# Designing an antibody Fv against small ribosomal subunit protein eS17

The target is small ribosomal subunit protein eS17 from Nitrososphaeria, possibly a single domain of it.

Target sequence: MDRVKKMANELLERYPDKFTSDFNENKETIKNFAIVRSKELRNKIAGYITKNVNRNLAQQNASLSYSEENTESREETAE

Starting heavy chain (HC) and light chain (LC), each numbered sequentially: VH: EVQLLESGGGLVQPGGSLRLSCAASGFTFSNHNMGWVRQAPGKGLEWVSSILYINGRTYYADSVKGRFTISRDNSKNTLYLQMNSLRAEDTAVYYCAKFGPYSSSSAMDYWGQGTLVTVSS VL: DIQMTQSPSSLSASVGDRVTITCRASQYIYGFLNWYQQKPGKAPKLLIYSASSLASGVPSRFSGSGSGTDFTLTISSLQPEDFATYYCQQSDLFPYTFGQGTKVEIK

Predicted structure:
Amino acid sequence: MDRVKKMANELLERYPDKFTSDFNENKETIKNFAIVRSKELRNKIAGYITKNVNRNLAQQNASLSYSEENTESREETAE
Amino acid sequence: EVQLLESGGGLVQPGGSLRLSCAASGFTFSNHNMGWVRQAPGKGLEWVSSILYINGRTYYADSVKGRFTISRDNSKNTLYLQMNSLRAEDTAVYYCAKFGPYSSSSAMDYWGQGTLVTVSS
Amino acid sequence: DIQMTQSPSSLSASVGDRVTITCRASQYIYGFLNWYQQKPGKAPKLLIYSASSLASGVPSRFSGSGSGTDFTLTISSLQPEDFATYYCQQSDLFPYTFGQGTKVEIK
């Protein structure tokens, strides 16, 4: 099992409120937990988290934008 | 300049419902976690609810779970709090808050002026 | 749930005094501790985030320190505009919780 993927998913699951769409913010966040001391590993985990967040946001926004374009009055909500 | 403007407060009987709105401007609303904090008259601050932008998940204080629902509409830059089965102890000023400047802090760097909810028989 | 205990509940001080307010968490919260200032009839204002980082526009006389369970807000030289109620807030885990507040009064 990919250690980077496993650690990233565990962090996202336990601390979803601590991560964003910005790589540098996510890198500093992981540093604050002090459970990842390797700079290389920290950067890889931050990159995975950032890519995951941005992919999900782009996917969500594309779906909602398409729906709005076709129906115009529909309310956009986060779940 | 970040602005948060709450509305929808008022007087309601126990068991009633209200929906609070918070109109946001001056930042990219869809890229920020948002929350509600309340303050009973003469009392301290109590976190009520948060909604995360990265996954849309919602979180609630135990005192409001099952009765309150937080939601957001990114196309309208608006945060909502649906409050059902209201009780006298829900009487408070309700503040809309933006999380920032960094997510890792989960601090509330901008607050609205608040809207008063009074639950009285 | 993480309980936050502030000390003192209130204090009286003169302009120019050094003021220290403490906040203790019921469990380890790393550095996820924020401080707010609230004046009567106004919304809270963020002063310190992540234990020791100054929020934008906050004067340098405010400082925060601590990690783990014990945290301190210090005002190095109290000014007339600093008379307010101060709250700490943990942001480590949901539910986020506030201390009960510390009222700083004149004299």

All structures and binding effects described here come from computer prediction, not from laboratory measurement.

## The heavy-chain loops

The first mutant changes HC tyrosine 102 to phenylalanine in CDR3, where the tyrosine lies against the target's Glu25. The replacement appears inconsequential for predicted binding and is not kept. Phenylalanine makes the same contact, suggesting that the hydroxyl contributes little.

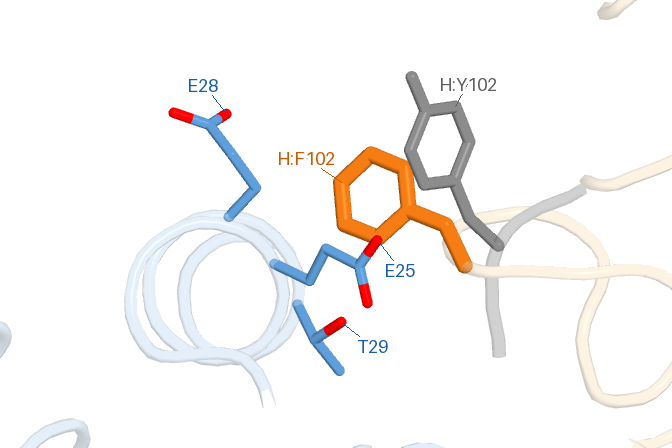
HC tyrosine 102 to phenylalanine near target Glu25, Glu28 and Thr29, with the old side chain gray, the new one orange and target residues blue. Only one of the repeated predictions is pictured each time, with dashes for its possible hydrogen bonds; the discussion ignores those that don't recur across predictions.

The next mutant changes HC asparagine 55 to leucine in CDR2. The asparagine only grazes target Pro16 and Glu79. The modelled interface is plausibly more stable afterward, and this becomes the best design so far. Leu55 packs against target Asn56, and its backbone hydrogen-bonds to target Gln60. A nonpolar side chain probably helps because it can cover this helix surface without needing a hydrogen-bond partner of its own.

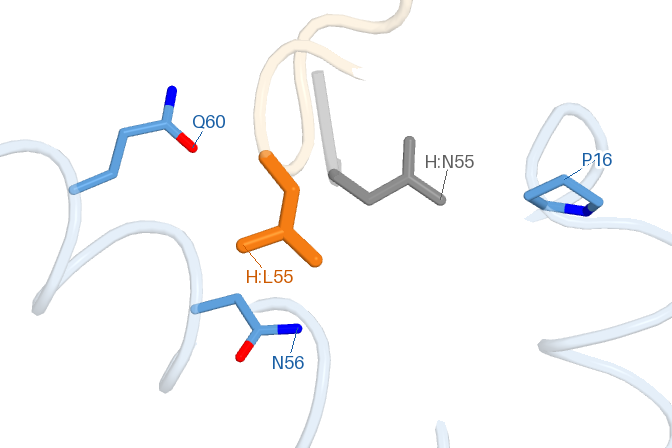
HC asparagine 55 to leucine, with target Pro16, Asn56 and Gln60.

Three HC replacements follow together: asparagine 33 to glutamate in CDR1, and serine 103 to aspartate and serine 104 to asparagine in CDR3. Asn33 brushes target Asp17, Ser103 hydrogen-bonds to target Thr29, and Ser104 rests on Thr29 while bonding to target Asn32. With all three in the binder, predicted affinity falls sharply, and they are discarded.

Glu33 puts a negative charge beside Asp17, and the new CDR3 residues make only glancing contacts. HC Tyr59 gains packing on target Pro16, but LC Asp92 loses its backbone bond to target Lys18. Charge repulsion and lost hydrogen bonds are both likely costs, though their shares cannot be separated.

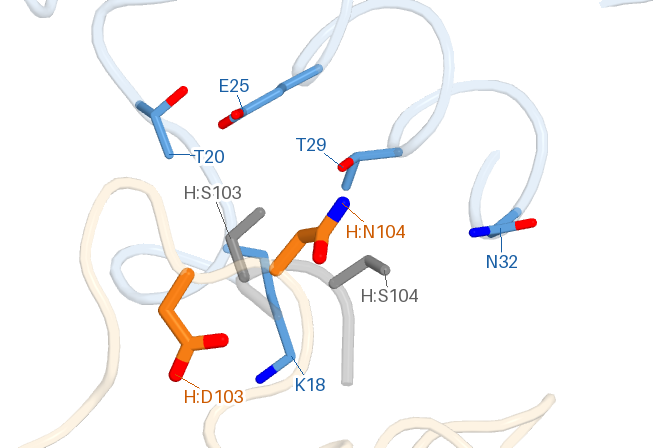
HC serine 103 to aspartate and serine 104 to asparagine, with target Lys18, Thr20, Glu25, Thr29 and Asn32.

Also in CDR3, HC proline 101 to valine replaces a residue that just reaches target Glu25. This appears to leave predicted binding about where it was, and the proline stays. Valine makes no lasting contact, so there was probably little here to lose.

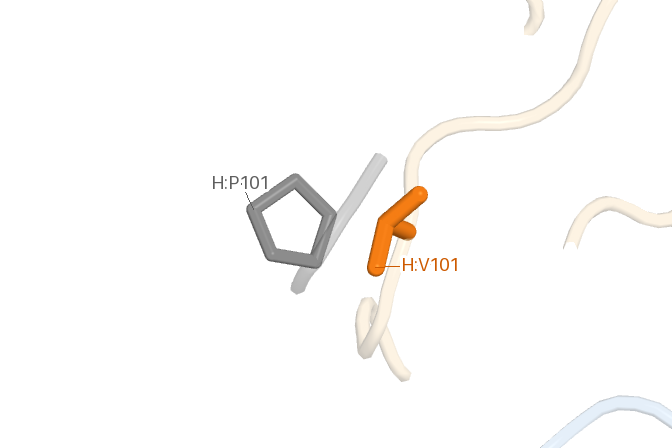
HC proline 101 to valine, with no target residue near enough to be drawn.

## CDR2 at the target's Asn56 and Gln60

The next mutant combines HC leucine 55 to glycine with HC serine 104 to alanine. Leu55 contacts target Asn56 and Gln60, while Ser104 contacts target Thr29 and Asn32. The computed interface is plausibly less stable, and neither replacement is kept. Gly55 retains the backbone bond to Gln60 but has no side chain to pack on Asn56, and Ala104 has no steady contact. Either loss could explain the decline.

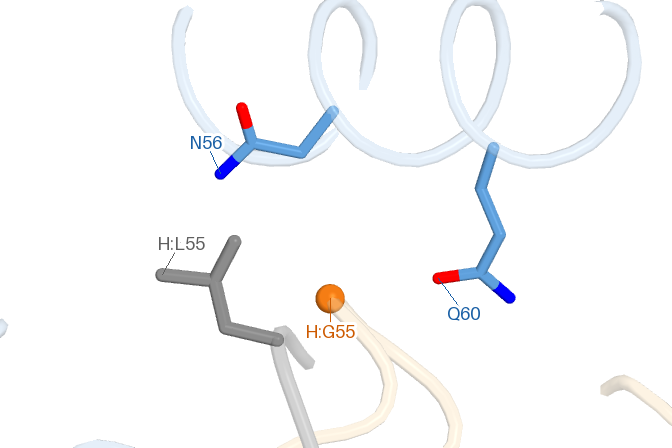
HC leucine 55 to glycine, with target Asn56 and Gln60.

Another mutant pairs HC leucine 55 to lysine with HC tyrosine 59 to leucine, a CDR2 position lightly touching target Pro16. Predicted affinity falls, so the best design so far stands. Lys55 preserves both of leucine's contacts, Leu59 loses touch with the target, and HC Arg57 now packs on Pro16. These small shifts do not clearly explain the result, although partly burying lysine's charge may be costly.

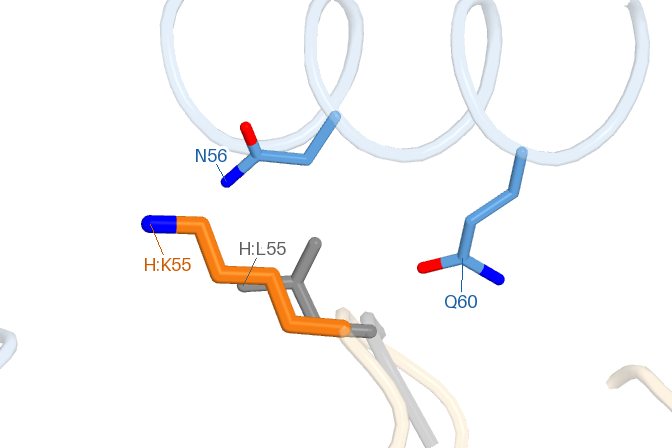
HC leucine 55 to lysine, with target Asn56 and Gln60.

HC leucine 55 to phenylalanine then comes with LC serine 91 to isoleucine, in CDR3, where the serine's backbone bonds to target Lys18. The pair appears detrimental to predicted binding and is dropped. Phe55 packs on target Leu12, Pro16 and Asn56, and its backbone bond moves from Gln60 to Asn56. Ile91 keeps the Lys18 bond, and HC Arg57 again meets Pro16. Either larger side chain might strain its loop, but the contacts alone do not account for the decline.

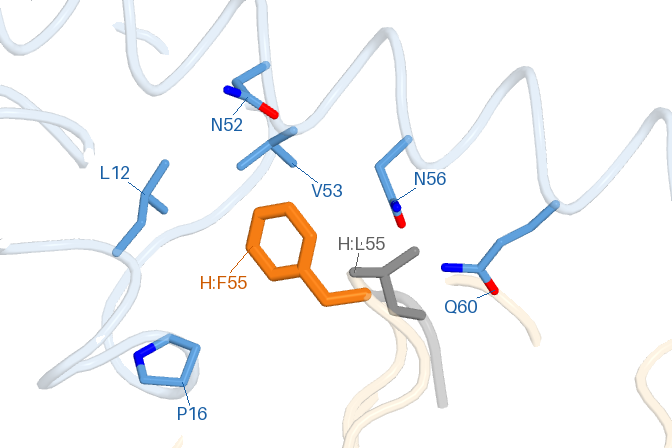
HC leucine 55 to phenylalanine, with target Leu12, Pro16, Asn52, Val53, Asn56 and Gln60.

## Around the target's Lys18

In LC CDR3, aspartate 92 to leucine replaces a residue that hydrogen-bonds to target Tyr15 and, through its backbone, to target Lys18. The predicted interface is plausibly more stable, making this the best design so far. Leu92 keeps the backbone bond and packs against target Tyr15 and Phe33. These aromatic rings probably suit a hydrocarbon neighbor better than a carboxylate, which is costly to strip of water.

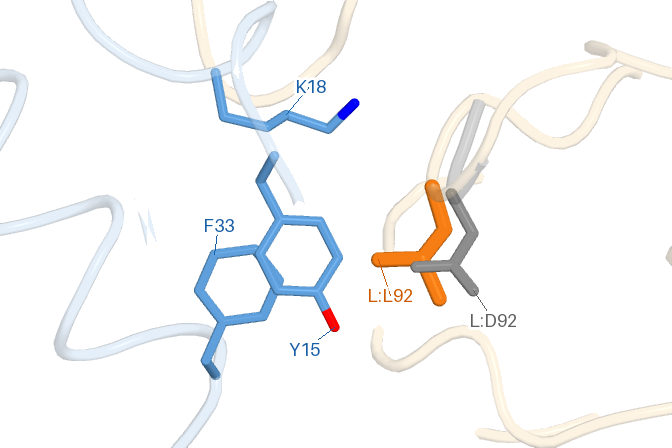
LC aspartate 92 to leucine, with target Tyr15, Lys18 and Phe33.

The following mutant changes HC glycine 56 to phenylalanine and HC serine 104 to proline. Gly56, in CDR2, has no steady contact, and Ser104 rests on target Thr29. When both enter the binder, predicted affinity rises, and they are carried forward. Phe56 packs on target Gln60, and Pro104 on target Lys18 and Thr29, although LC Leu92 loses its backbone bond to Lys18. Added packing at either site, or a stiffer CDR3, could be responsible.

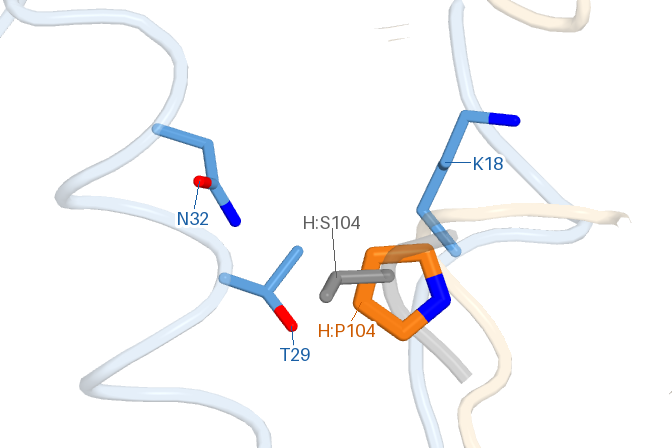
HC serine 104 to proline, with target Lys18, Thr29 and Asn32.

Next door, HC serine 103 to proline replaces a residue now only skimming target Lys18 and Thr20. It appears neutral for predicted binding and is not adopted. Pro103 packs on Thr20, a contact that seems too modest to matter.

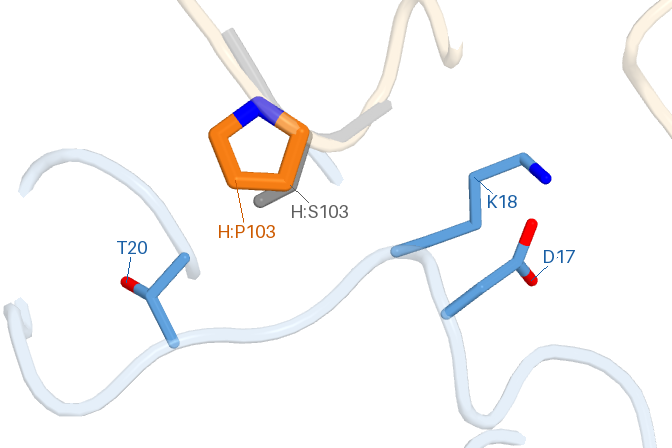
HC serine 103 to proline, with target Asp17, Lys18 and Thr20.

## Light-chain CDR1 and the neighboring loops

The next mutant combines HC leucine 52 to tyrosine, HC proline 104 to alanine and LC tyrosine 30 to histidine. Leu52, in CDR2, packs on target Pro16 and Asp17, Pro104 on target Lys18 and Thr29, and Tyr30, in CDR1, on target Phe33. The modelled interface is plausibly much less stable, and all three are set aside.

Tyr52 keeps Asp17 and bonds to the backbone of target Phe19, but gives up Pro16. Ala104 has no steady contact, His30 still meets Phe33, and LC Tyr96 gains a bond to Lys18. The bulkier tyrosine may fit poorly against the target loop, although this mutant cannot single it out.

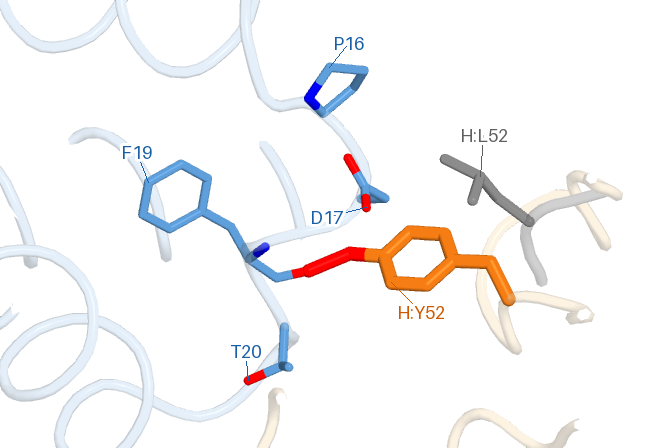
HC leucine 52 to tyrosine, with target Pro16, Asp17, Phe19 and Thr20.

LC tyrosine 30 to arginine, made alone, removes the ring lying on target Phe33. Predicted affinity holds, and the best design so far is unchanged. Arg30 instead packs on target Asn32 and bonds to its backbone, apparently an even trade.

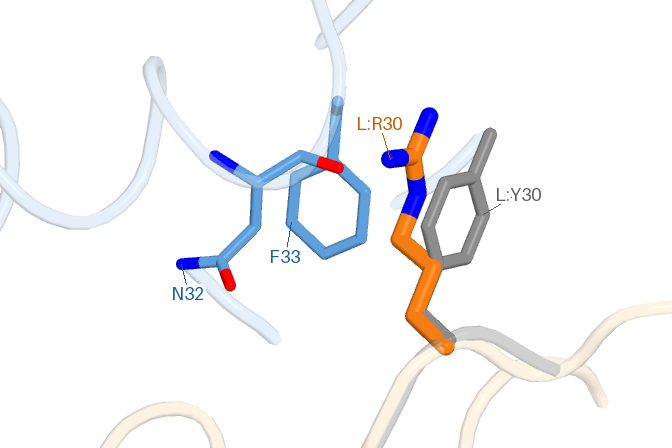
LC tyrosine 30 to arginine, with target Asn32 and Phe33 and the old binder laid onto the new pose.

Another mutant joins HC serine 103 to proline, HC proline 104 to alanine and LC tyrosine 30 to valine. The outgoing serine skims target Lys18 and Thr20, the proline packs on Lys18 and Thr29, and the tyrosine on Phe33. The combination appears beneficial to predicted binding and becomes the best design so far.

Val30 packs on target Asn32, while neither new HC residue has a steady contact. Elsewhere, HC Tyr102 packs on target Glu25, HC Ser105 bonds to the backbone of target Asp17, and LC Leu92 regains its Lys18 bond. HC Ser106 loses its bonds to Asp17 and Lys18. Shifting the proline may reseat CDR3, but no single replacement can take the credit. Ala104 also occurred in two mutants that fared worse, so judging it by those would have been misleading.

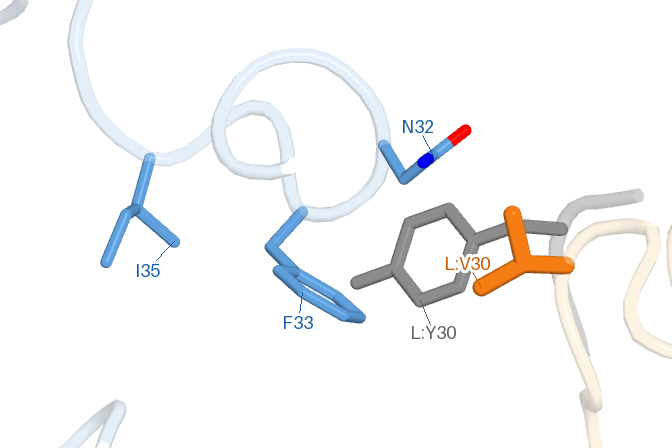
LC tyrosine 30 to valine, with target Asn32, Phe33 and Ile35.

Two hydroxyls are then removed by HC tyrosine 102 to phenylalanine and LC tyrosine 96 to phenylalanine. Tyr102 packs on target Glu25, and Tyr96, in CDR3, hydrogen-bonds to target Asp17. The computed interface is plausibly as stable as before, and both tyrosines stay. Phe102 keeps its contact, whereas Phe96 only brushes Asp17 and Lys18. HC Ser106 bonds to both again, which may compensate.

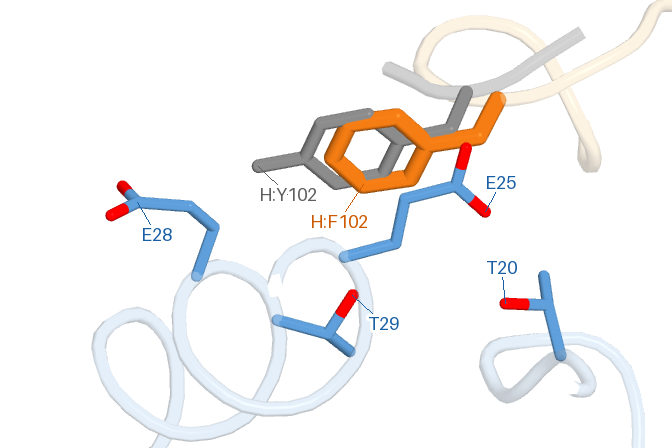
HC tyrosine 102 to phenylalanine, with target Thr20, Glu25, Glu28 and Thr29.

LC phenylalanine 32 to glutamine replaces a CDR1 ring that packs on target Lys18, Asn32 and Phe33. With glutamine in the binder, predicted affinity holds, and the replacement is not kept. Gln32 still covers Lys18 and Phe33, so a ring seems dispensable. It and LC Val30 both lose Asn32, perhaps offset by HC Ser106 bonding to target Asp17 and Lys18.

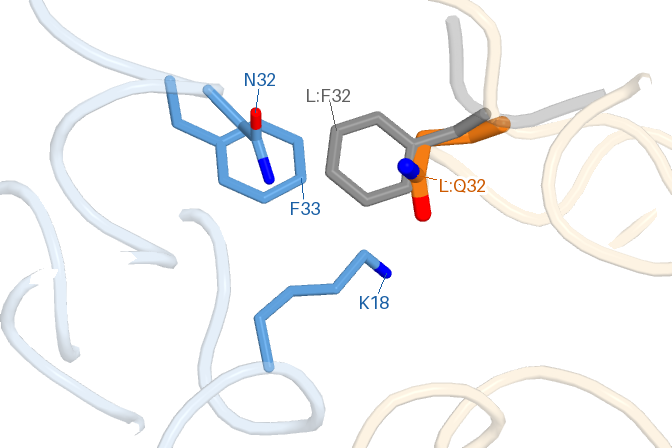
LC phenylalanine 32 to glutamine, with target Lys18, Asn32 and Phe33.

## The whole interface

The best design overall carries HC Leu55, Phe56, Pro103 and Ala104 with LC Val30 and Leu92. It is predicted to bind far better than the start, and its interface is modelled with confidence.

Final sequences: VH: EVQLLESGGGLVQPGGSLRLSCAASGFTFSNHNMGWVRQAPGKGLEWVSSILYILFRTYYADSVKGRFTISRDNSKNTLYLQMNSLRAEDTAVYYCAKFGPYPASSAMDYWGQGTLVTVSS VL: DIQMTQSPSSLSASVGDRVTITCRASQYIVGFLNWYQQKPGKAPKLLIYSASSLASGVPSRFSGSGSGTDFTLTISSLQPEDFATYYCQQSLLFPYTFGQGTKVEIK

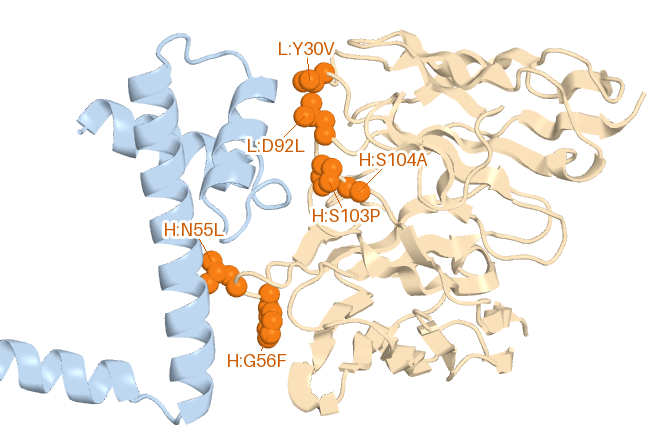
The final complex, with the target pale blue, the binder pale orange and side chains that differ from the start as orange spheres.

The predictions favor a binder that surrounds the target's loop from Tyr15 to Lys18 with nonpolar packing and hydrogen bonds. HC Leu52 covers Pro16 and Asp17, LC Phe94 packs on Asp17, and LC Leu92 and Leu93 lie against Tyr15. HC Ser105 and LC Tyr96 bond to Asp17, while the backbones of LC 91 and 92 hold Lys18.

On the target helix from Val53 to Gln60, they favor hydrophobic side chains at HC 53 to 56, with HC Arg57 nearby forming a salt bridge to target Glu13. The clearest evidence is for leucine at HC 55 and LC 92, since each improves predicted binding on its own. HC 102 accepts either tyrosine or phenylalanine against target Glu25, and LC 30 and 32 tolerate polar or nonpolar residues near target Asn32 and Phe33.

The predictions argue against an acidic side chain beside the target's Tyr15 and Phe33. More tentatively, because these replacements came only in combinations, they disfavor negative charge near target Asp17, tyrosine at HC 52, and glycine, lysine or phenylalanine at HC 55.